The binder covers a mostly helical surface of an HPr domain-containing protein from Planctomycetota. Two helical stretches of the target and the loop residues leading into them present a mix of nonpolar, polar and positively charged side chains. Against this surface lies a 63-residue minibinder with two helices.

Target sequence: MATTVEREVTVESPNGLHARPSHAVVALVTGFEAQVQLELNGRVADARSILGVMTLGAGKGDVIRVRADGPDAAAAVEGLAALFASAFGEAG

Starting binder sequence: SARSAYLIAVYNRPKREIEDALERAIARAESGEATEEVLAQIRLVRAILKDFTDYGKEFMAQQ

The predicted pose of the binder on its target:
Amino acid sequence: MATTVEREVTVESPNGLHARPSHAVVALVTGFEAQVQLELNGRVADARSILGVMTLGAGKGDVIRVRADGPDAAAAVEGLAALFASAFGEAG
Amino acid sequence: SARSAYLIAVYNRPKREIEDALERAIARAESGEATEEVLAQIRLVRAILKDFTDYGKEFMAQQ
């Protein structure tokens, strides 16, 4: 059944959500059924939209609210949280 | 194939999204809506497309 999960994540990547980390977000979410939104400073992006994610203006240290709705929402959020925590594999 | 469908979903479609946004912004400028805001949007989306395409060359080479 559909589930709503919300979580805050921090951008740890030194150059923020540039193309590499933004693509990783989109690629991850593409594997889930849940609809996922990222919110920063009142701006909301669909996590499947590469343009939306890249234009959030998220820099290192910014806190993003993740909201997922769907049958696999918890798994999607957990995957995103791990991805953000890893700094997308980019050295700090 | 499953690999091809994956690459379409995670690379080709996102790239198309950026390209479509650029085409729309250029069309707005050409229709007489060439305000500084529209021109700035064109510059931004072009920069995003370049950043994504440069990364995409590395991504696709690893697939």
């Amino acid at each position: 059944m559909a589930t709503t999960v919300e979580r805050e994540v921090t951008v740890e990547s030194p150059n923020g959500l540039h193309a590499r980390p933004s693509h990783a977000v989109v690629a991850l979410v593409t594997g889930f059924e849940a609809q996922v939104q990222l919110e920063l400073n009142g701006r909301v992006a669909d996590a499947r939209s590469i343009l939306g994610v890249m234009t959030l203006g998220a820099g290192k240290g910014d806190v993003i609210r993740v909201r997922a709705d769907g049958p696999d929402a918890a798994a999607a959020v957990e995957g995103l949280a791990a991805l953000f925590a890893s700094a997308f594999g980019e050295a700090g | 194939s499953a690999r091809s469908a994956y690459l379409i979903a995670v690379y080709n479609r996102p790239k198309r999204e950026i390209e479509d946004a650029l085409e729309r912004a250029i069309a707005r400028a050409e229709s007489g809506e060439a305000t500084e805001e529209v021109l700035a949007q064109i510059r931004l989306v072009r920069a995003i497309l370049k950043d994504f395409t440069d990364y995409g060359k590395e991504f696709m080479a690893q697939q």

All structures and effects described here come from computation, not from experiment. Each variant is built on the working design, the best so far, and compared with it. Residues belong to the binder unless assigned to the target.

Can I order D51S with Y55D without worrying about losing binding? No, predicted binding drops sharply. In helix 2, D51 hydrogen-bonds to the backbone of target A19 and touches target M54, while Y55 lies against target A19, R20 and H23. The variant has no reliable modelled pose, perhaps because two shorter side chains leave this patch uncovered.

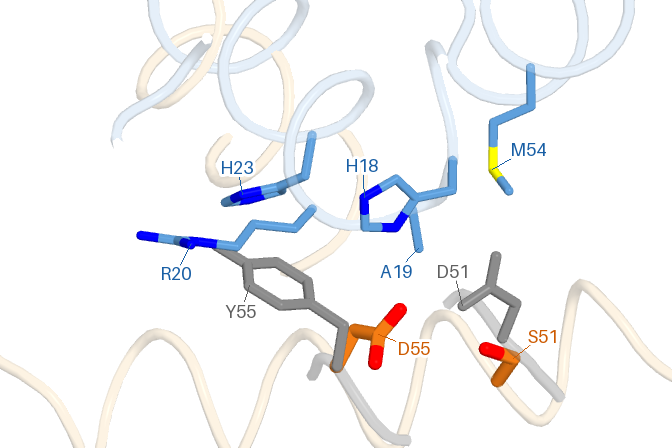
D51S and Y55D laid onto the earlier pose near target A19, R20, H23 and M54, with old side chains gray, new ones orange and target residues blue. These views use one predicted model apiece and draw its polar contacts as dashes; the discussion ignores those that don't recur across predictions.

Does the Y55F variant bind the target less well than the working design? No, it is predicted to bind better. Phenylalanine gives up the hydrogen bond to target H23 but keeps the contacts with target A19, R20 and H23. The ring seems to be what matters, and the hydroxyl may cost more to bury than its bond repays. Y55F enters the working design.

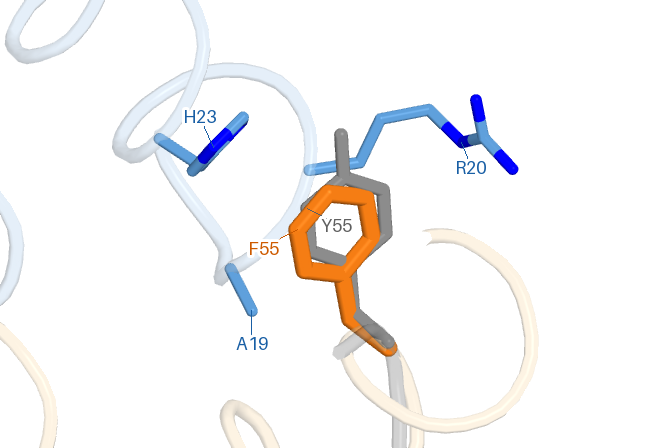
Y55F beside target A19, R20 and H23.

Gain, loss or no change from V10I with V45Y? A large predicted loss. In helix 1, position 10 keeps its backbone hydrogen bond to target H23 and its contact with target A27. In helix 2, tyrosine at 45 reaches target L51, where valine made no lasting contact. The contacts alone do not explain the loss.

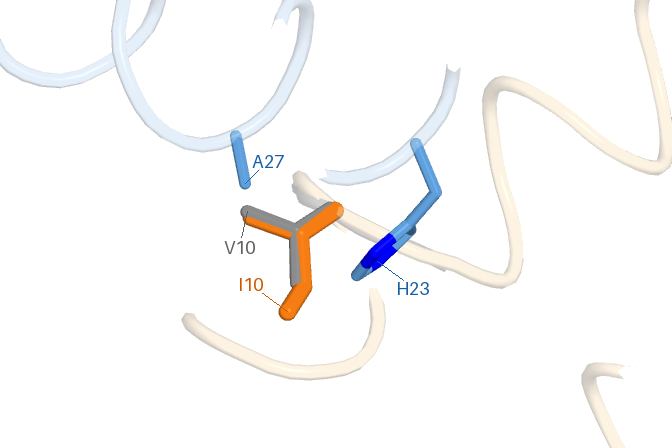
V10I beside target H23 and A27.

Is I48V with F59M likely to be harmful to binding? Yes, likely very harmful. Both sit in helix 2. The smaller V48 still meets target L51 and M54, but M59 only grazes target H23, which the phenylalanine ring lay against. Some contacts form elsewhere, while E17 loses one with target L51. Thinner nonpolar coverage at either site could be responsible.

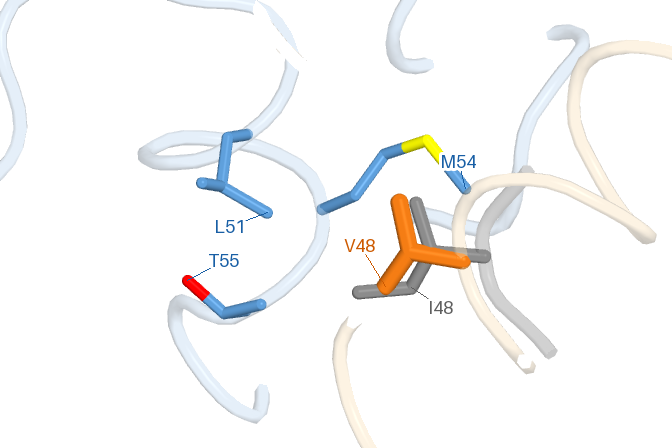
I48V near target L51, M54 and T55.

Can I order V10I alone without worrying about losing binding? No, binding likely drops. Isoleucine keeps valine's contacts and adds target T30, so an extra contact is no guarantee of improvement. The larger side chain may fit awkwardly in this setting. The loss is milder than with V45Y present, suggesting that the tyrosine added harm.

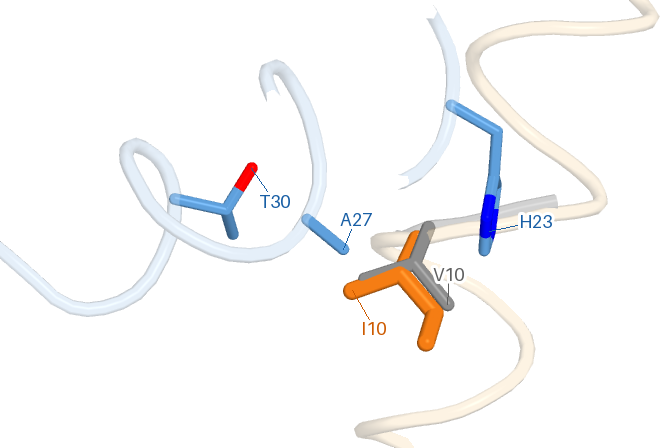
V10I beside target H23, A27 and T30.

Does the variant with Y11W and F52Y bind less well than the working design? Yes, far less well in the model. Position 11, in helix 1, has no persistent target contact either way. Position 52, in helix 2, keeps target A19 and I50 but loses target H23. Elsewhere, E17 loses its contact with target I50 and its bond to the backbone of target L51, and E58 loses its salt bridge to target R20.

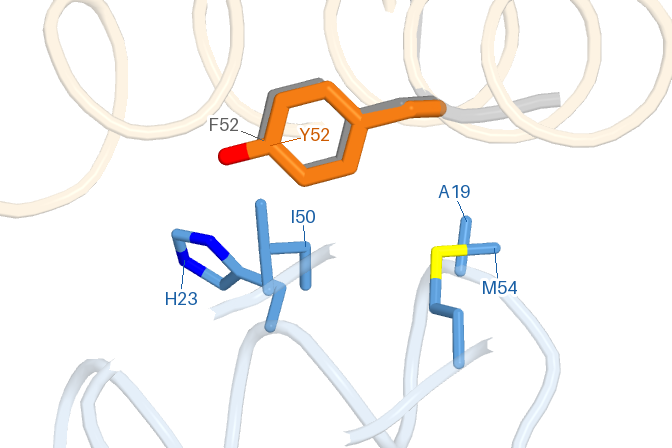
F52Y among target A19, H23, I50 and M54.

Gain, loss or no change from F52Y alone? Essentially no predicted change. The ring stays against target A19 and I50, and a hydrogen bond to target H23 replaces the packing there. The exchange looks even, which casts suspicion on Y11W in the preceding pair. The working design keeps F52.

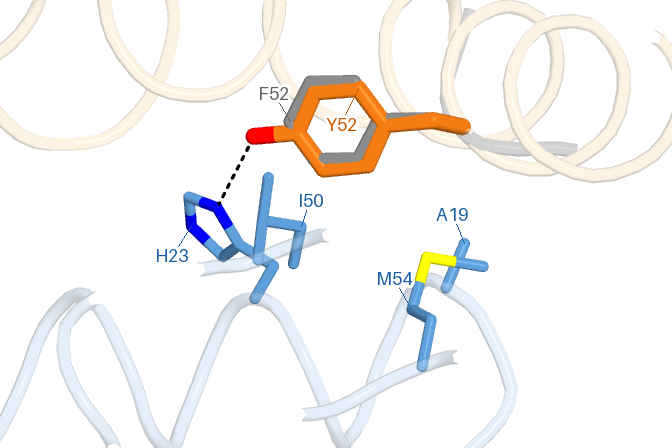
F52Y on its own near target A19, H23, I50 and M54.

Is Y11W alone likely to be harmful to binding? Yes, the predicted harm is large. Neither ring holds a contact with the target, yet E17 again loses touch with target I50. The bulkier tryptophan may act indirectly, by disturbing how the binder's helices sit.

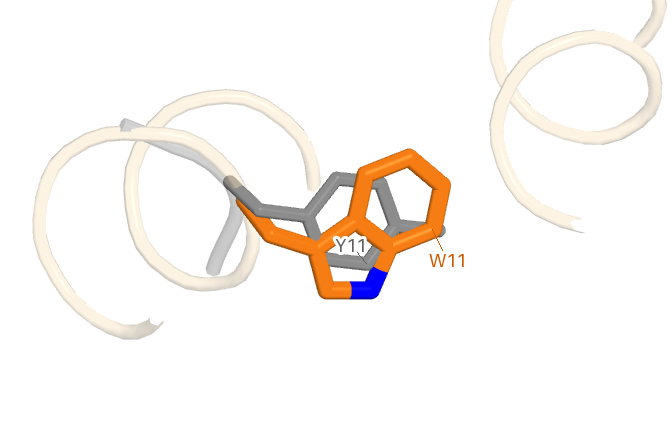
Y11W, with no target residue near enough to draw.

Can I order A9E with P14K without worrying about losing binding? Yes, binding should hold steady. In helix 1, position 9 loses a faint contact with target T30. K14 keeps proline's contact with target I50, adds target V26 and bonds to the backbone of target R48. Y6 gains backbone partners in target A27 and G31, but V10 loses its bond to target H23 and E17 lets go of target S49. These shifts appear to cancel, and neither mutation is kept.

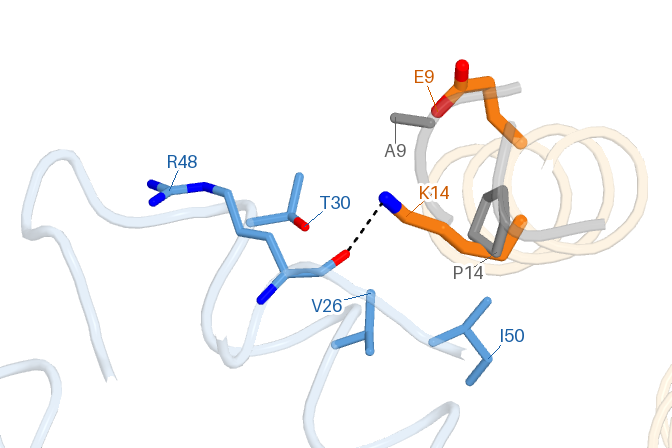
A9E and P14K near target V26, T30, R48 and I50.

Does the variant with L44T and F55D bind less well than the working design? Yes, it is predicted to bind much less well. Position 44, in helix 2, loses a marginal contact with target T55. D55 forms a salt bridge with target R20 but abandons target H23, and E58 loses its own bridge to that arginine. A charge pair seems a poor substitute for the ring, though L44T may share the blame.

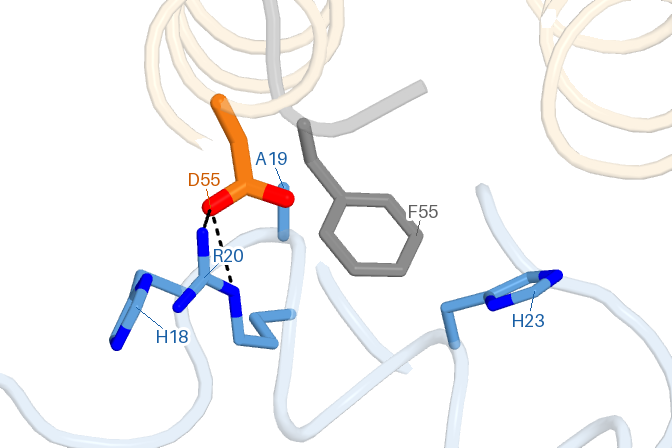
F55D near target H18, A19, R20 and H23.

Gain, loss or no change from Y6D? A large computed loss. Y6, early in helix 1, only brushes target A27, and aspartate loses even that, while E17 slips off target L51. Such small changes hardly explain the drop, though a short, charged side chain may suit this end of the interface poorly.

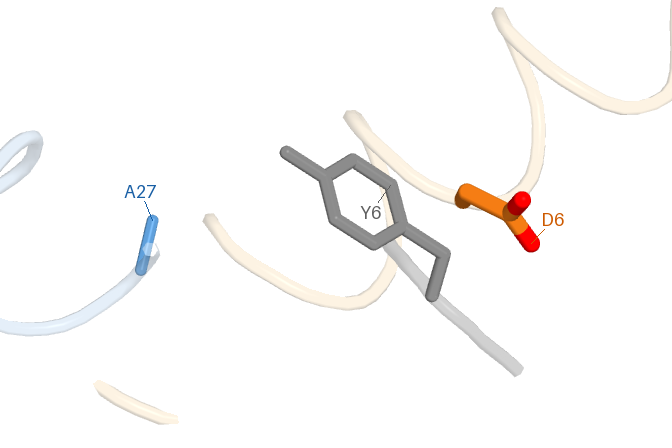
Y6D near target A27.

Is F52Q with F55Q likely to be harmful to binding? Yes, likely severely so. Together the two rings cover target A19, R20, H23 and I50. With glutamines in their place, the model cannot settle on a trustworthy pose. Flexible polar side chains probably cannot supply the same broad nonpolar surface.

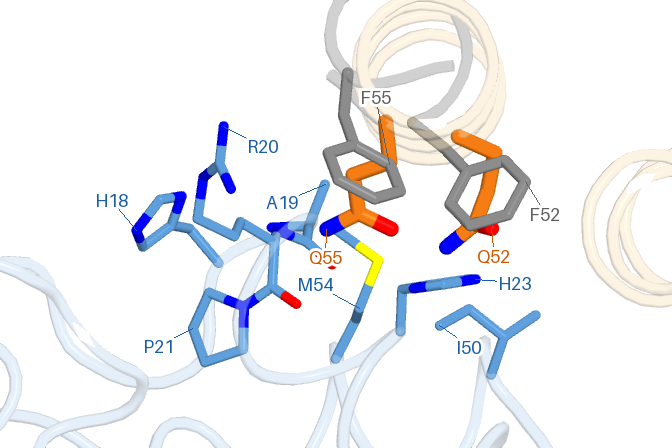
F52Q and F55Q laid onto the earlier pose near target A19, R20, H23 and I50.

Can I order V10Y with I18V without worrying about losing binding? No, expect a steep drop. Y10 adds target T30 to valine's contacts, but shortening position 18, in helix 1, leaves only a glancing touch on target I50. E17 loses ground at target I50 and L51, and F59 leaves target H23. Crowding at 10, a gap at 18, or both could be the cause.

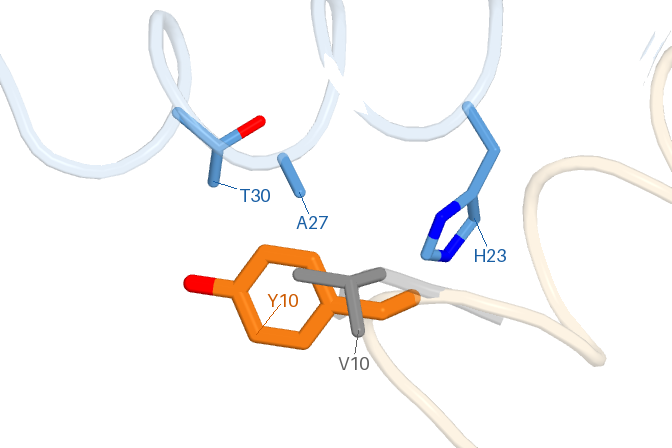
V10Y beside target H23, A27 and T30.

Does the variant with L44N and F55Q bind less well than the working design? Yes, far less well by prediction. L44 had only a slight contact with target T55, whereas F55 covered target A19, R20 and H23, and no dependable pose remains. The ring's removal is the likelier cause, although it is not tested alone.

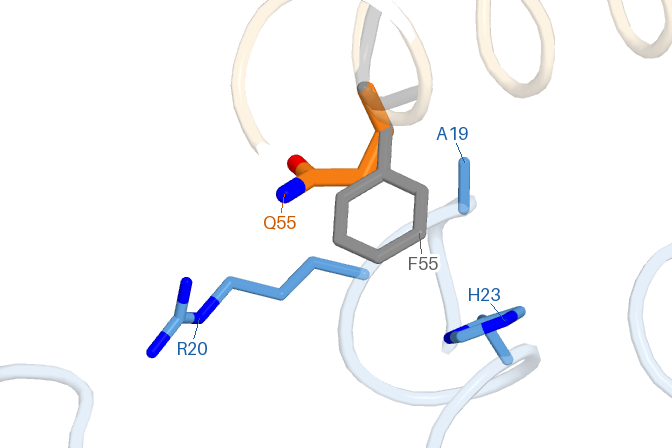
F55Q near target A19, R20 and H23.

Gain, loss or no change from E17I? A heavy predicted loss. From helix 1, E17 hydrogen-bonds to target S49 and to the backbone of target I50 and L51. A carboxylate suits the start of a helix, where backbone NH groups lack partners. Isoleucine cannot accept these bonds, which plausibly explains why the model finds no convincing pose.

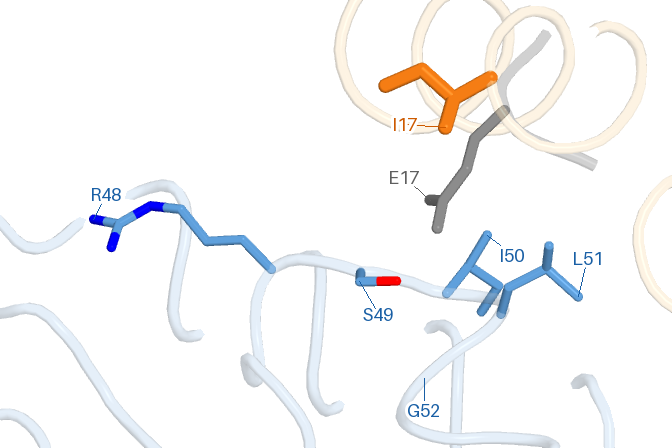
E17I laid onto the earlier pose near target S49, I50 and L51.

Is V10I with P14G likely to be harmful to binding? No, likely beneficial. I10 loses the backbone bond to target H23 but now nestles against target H23, V26, A27 and T30. G14 scarcely reaches target I50, and F52 leaves target H23, while Y6 bonds to the backbone of target A27 and G31. Since V10I alone was unfavorable, removing proline may let helix 1 settle so that isoleucine fits. P14G is not tested alone, and both mutations join the working design.

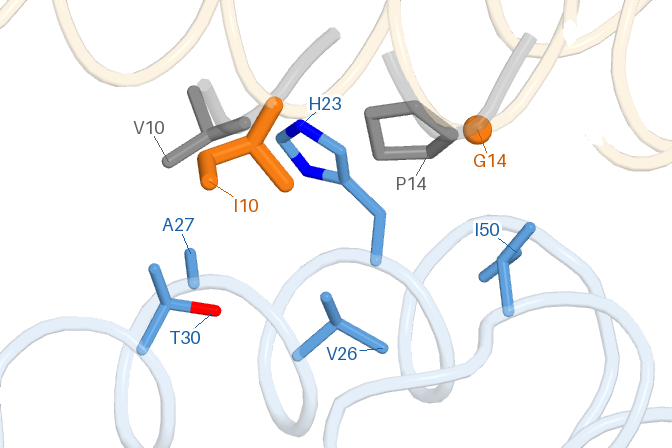
V10I and P14G near target H23, V26, A27, T30 and I50.

Can I order Y11N with F59V without worrying about losing binding? No, binding likely falls. Position 11 skims target H23 before and after, but V59 loses the phenylalanine's contact with that histidine. I48 gains target T55 and F52 regains target H23, apparently without making up the difference. As with F59M, the missing ring is a suspect, but a second mutation clouds the case.

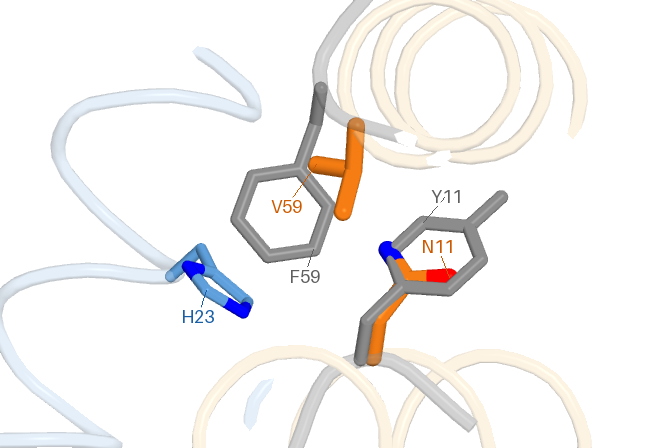
Y11N and F59V near target H23.

Does the variant with Y11V and R13Y bind less well than the working design? No, it is predicted to bind about as well. V11 makes firmer contact with target H23, while Y13, in helix 1, gives up arginine's hydrogen bonds to target T30 and the backbone of target R48. Contacts with target I50 fade as others form with target T30, L51 and M54. The trade appears even, and the working design stands.

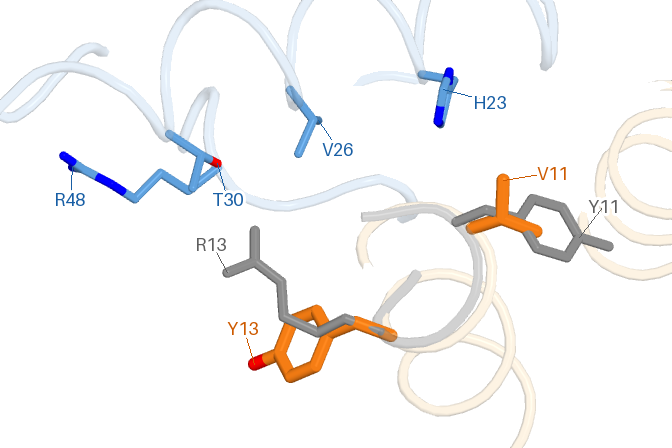
Y11V and R13Y near target H23, V26, T30 and R48.

The best design overall carries V10I, P14G and Y55F. It has a confidently modelled interface and is predicted to bind far better than the start.

Final binder sequence: SARSAYLIAIYNRGKREIEDALERAIARAESGEATEEVLAQIRLVRAILKDFTDFGKEFMAQQ

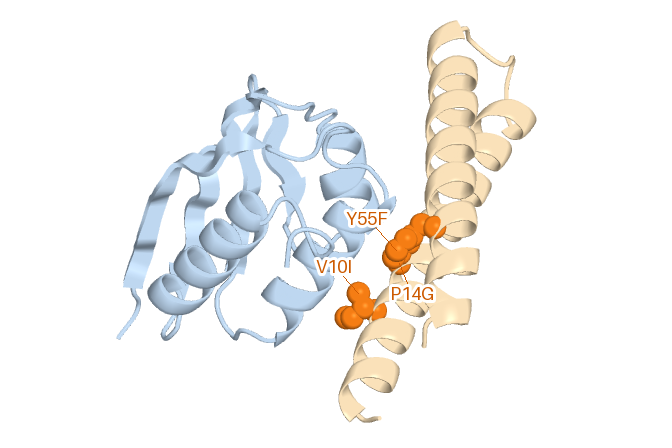
The final complex, with the target pale blue, the binder pale orange and the side chains that differ from the start as orange spheres.

The predictions favor a polar anchor flanked by nonpolar contacts. The anchor is E17, accepting hydrogen bonds from target S49 and the backbone of target I50 and L51. Nearby, I18 and I48 cover target I50, L51 and M54, and D51 rests against target A19 and M54. Around target A19, R20 and H23, aromatic rings are favored: phenylalanine at 55, phenylalanine or tyrosine at 52 and, less certainly, phenylalanine at 59, with E58 pairing with target R20. Toward target V26, A27 and T30, the favored set is Y6 with I10, the latter only alongside G14.

The predictions argue against isoleucine at 17, aspartate at 6 and tryptophan at 11. They also disfavor aspartate or glutamine at 55 and smaller side chains at 18 or 48, although those appear only in paired mutations.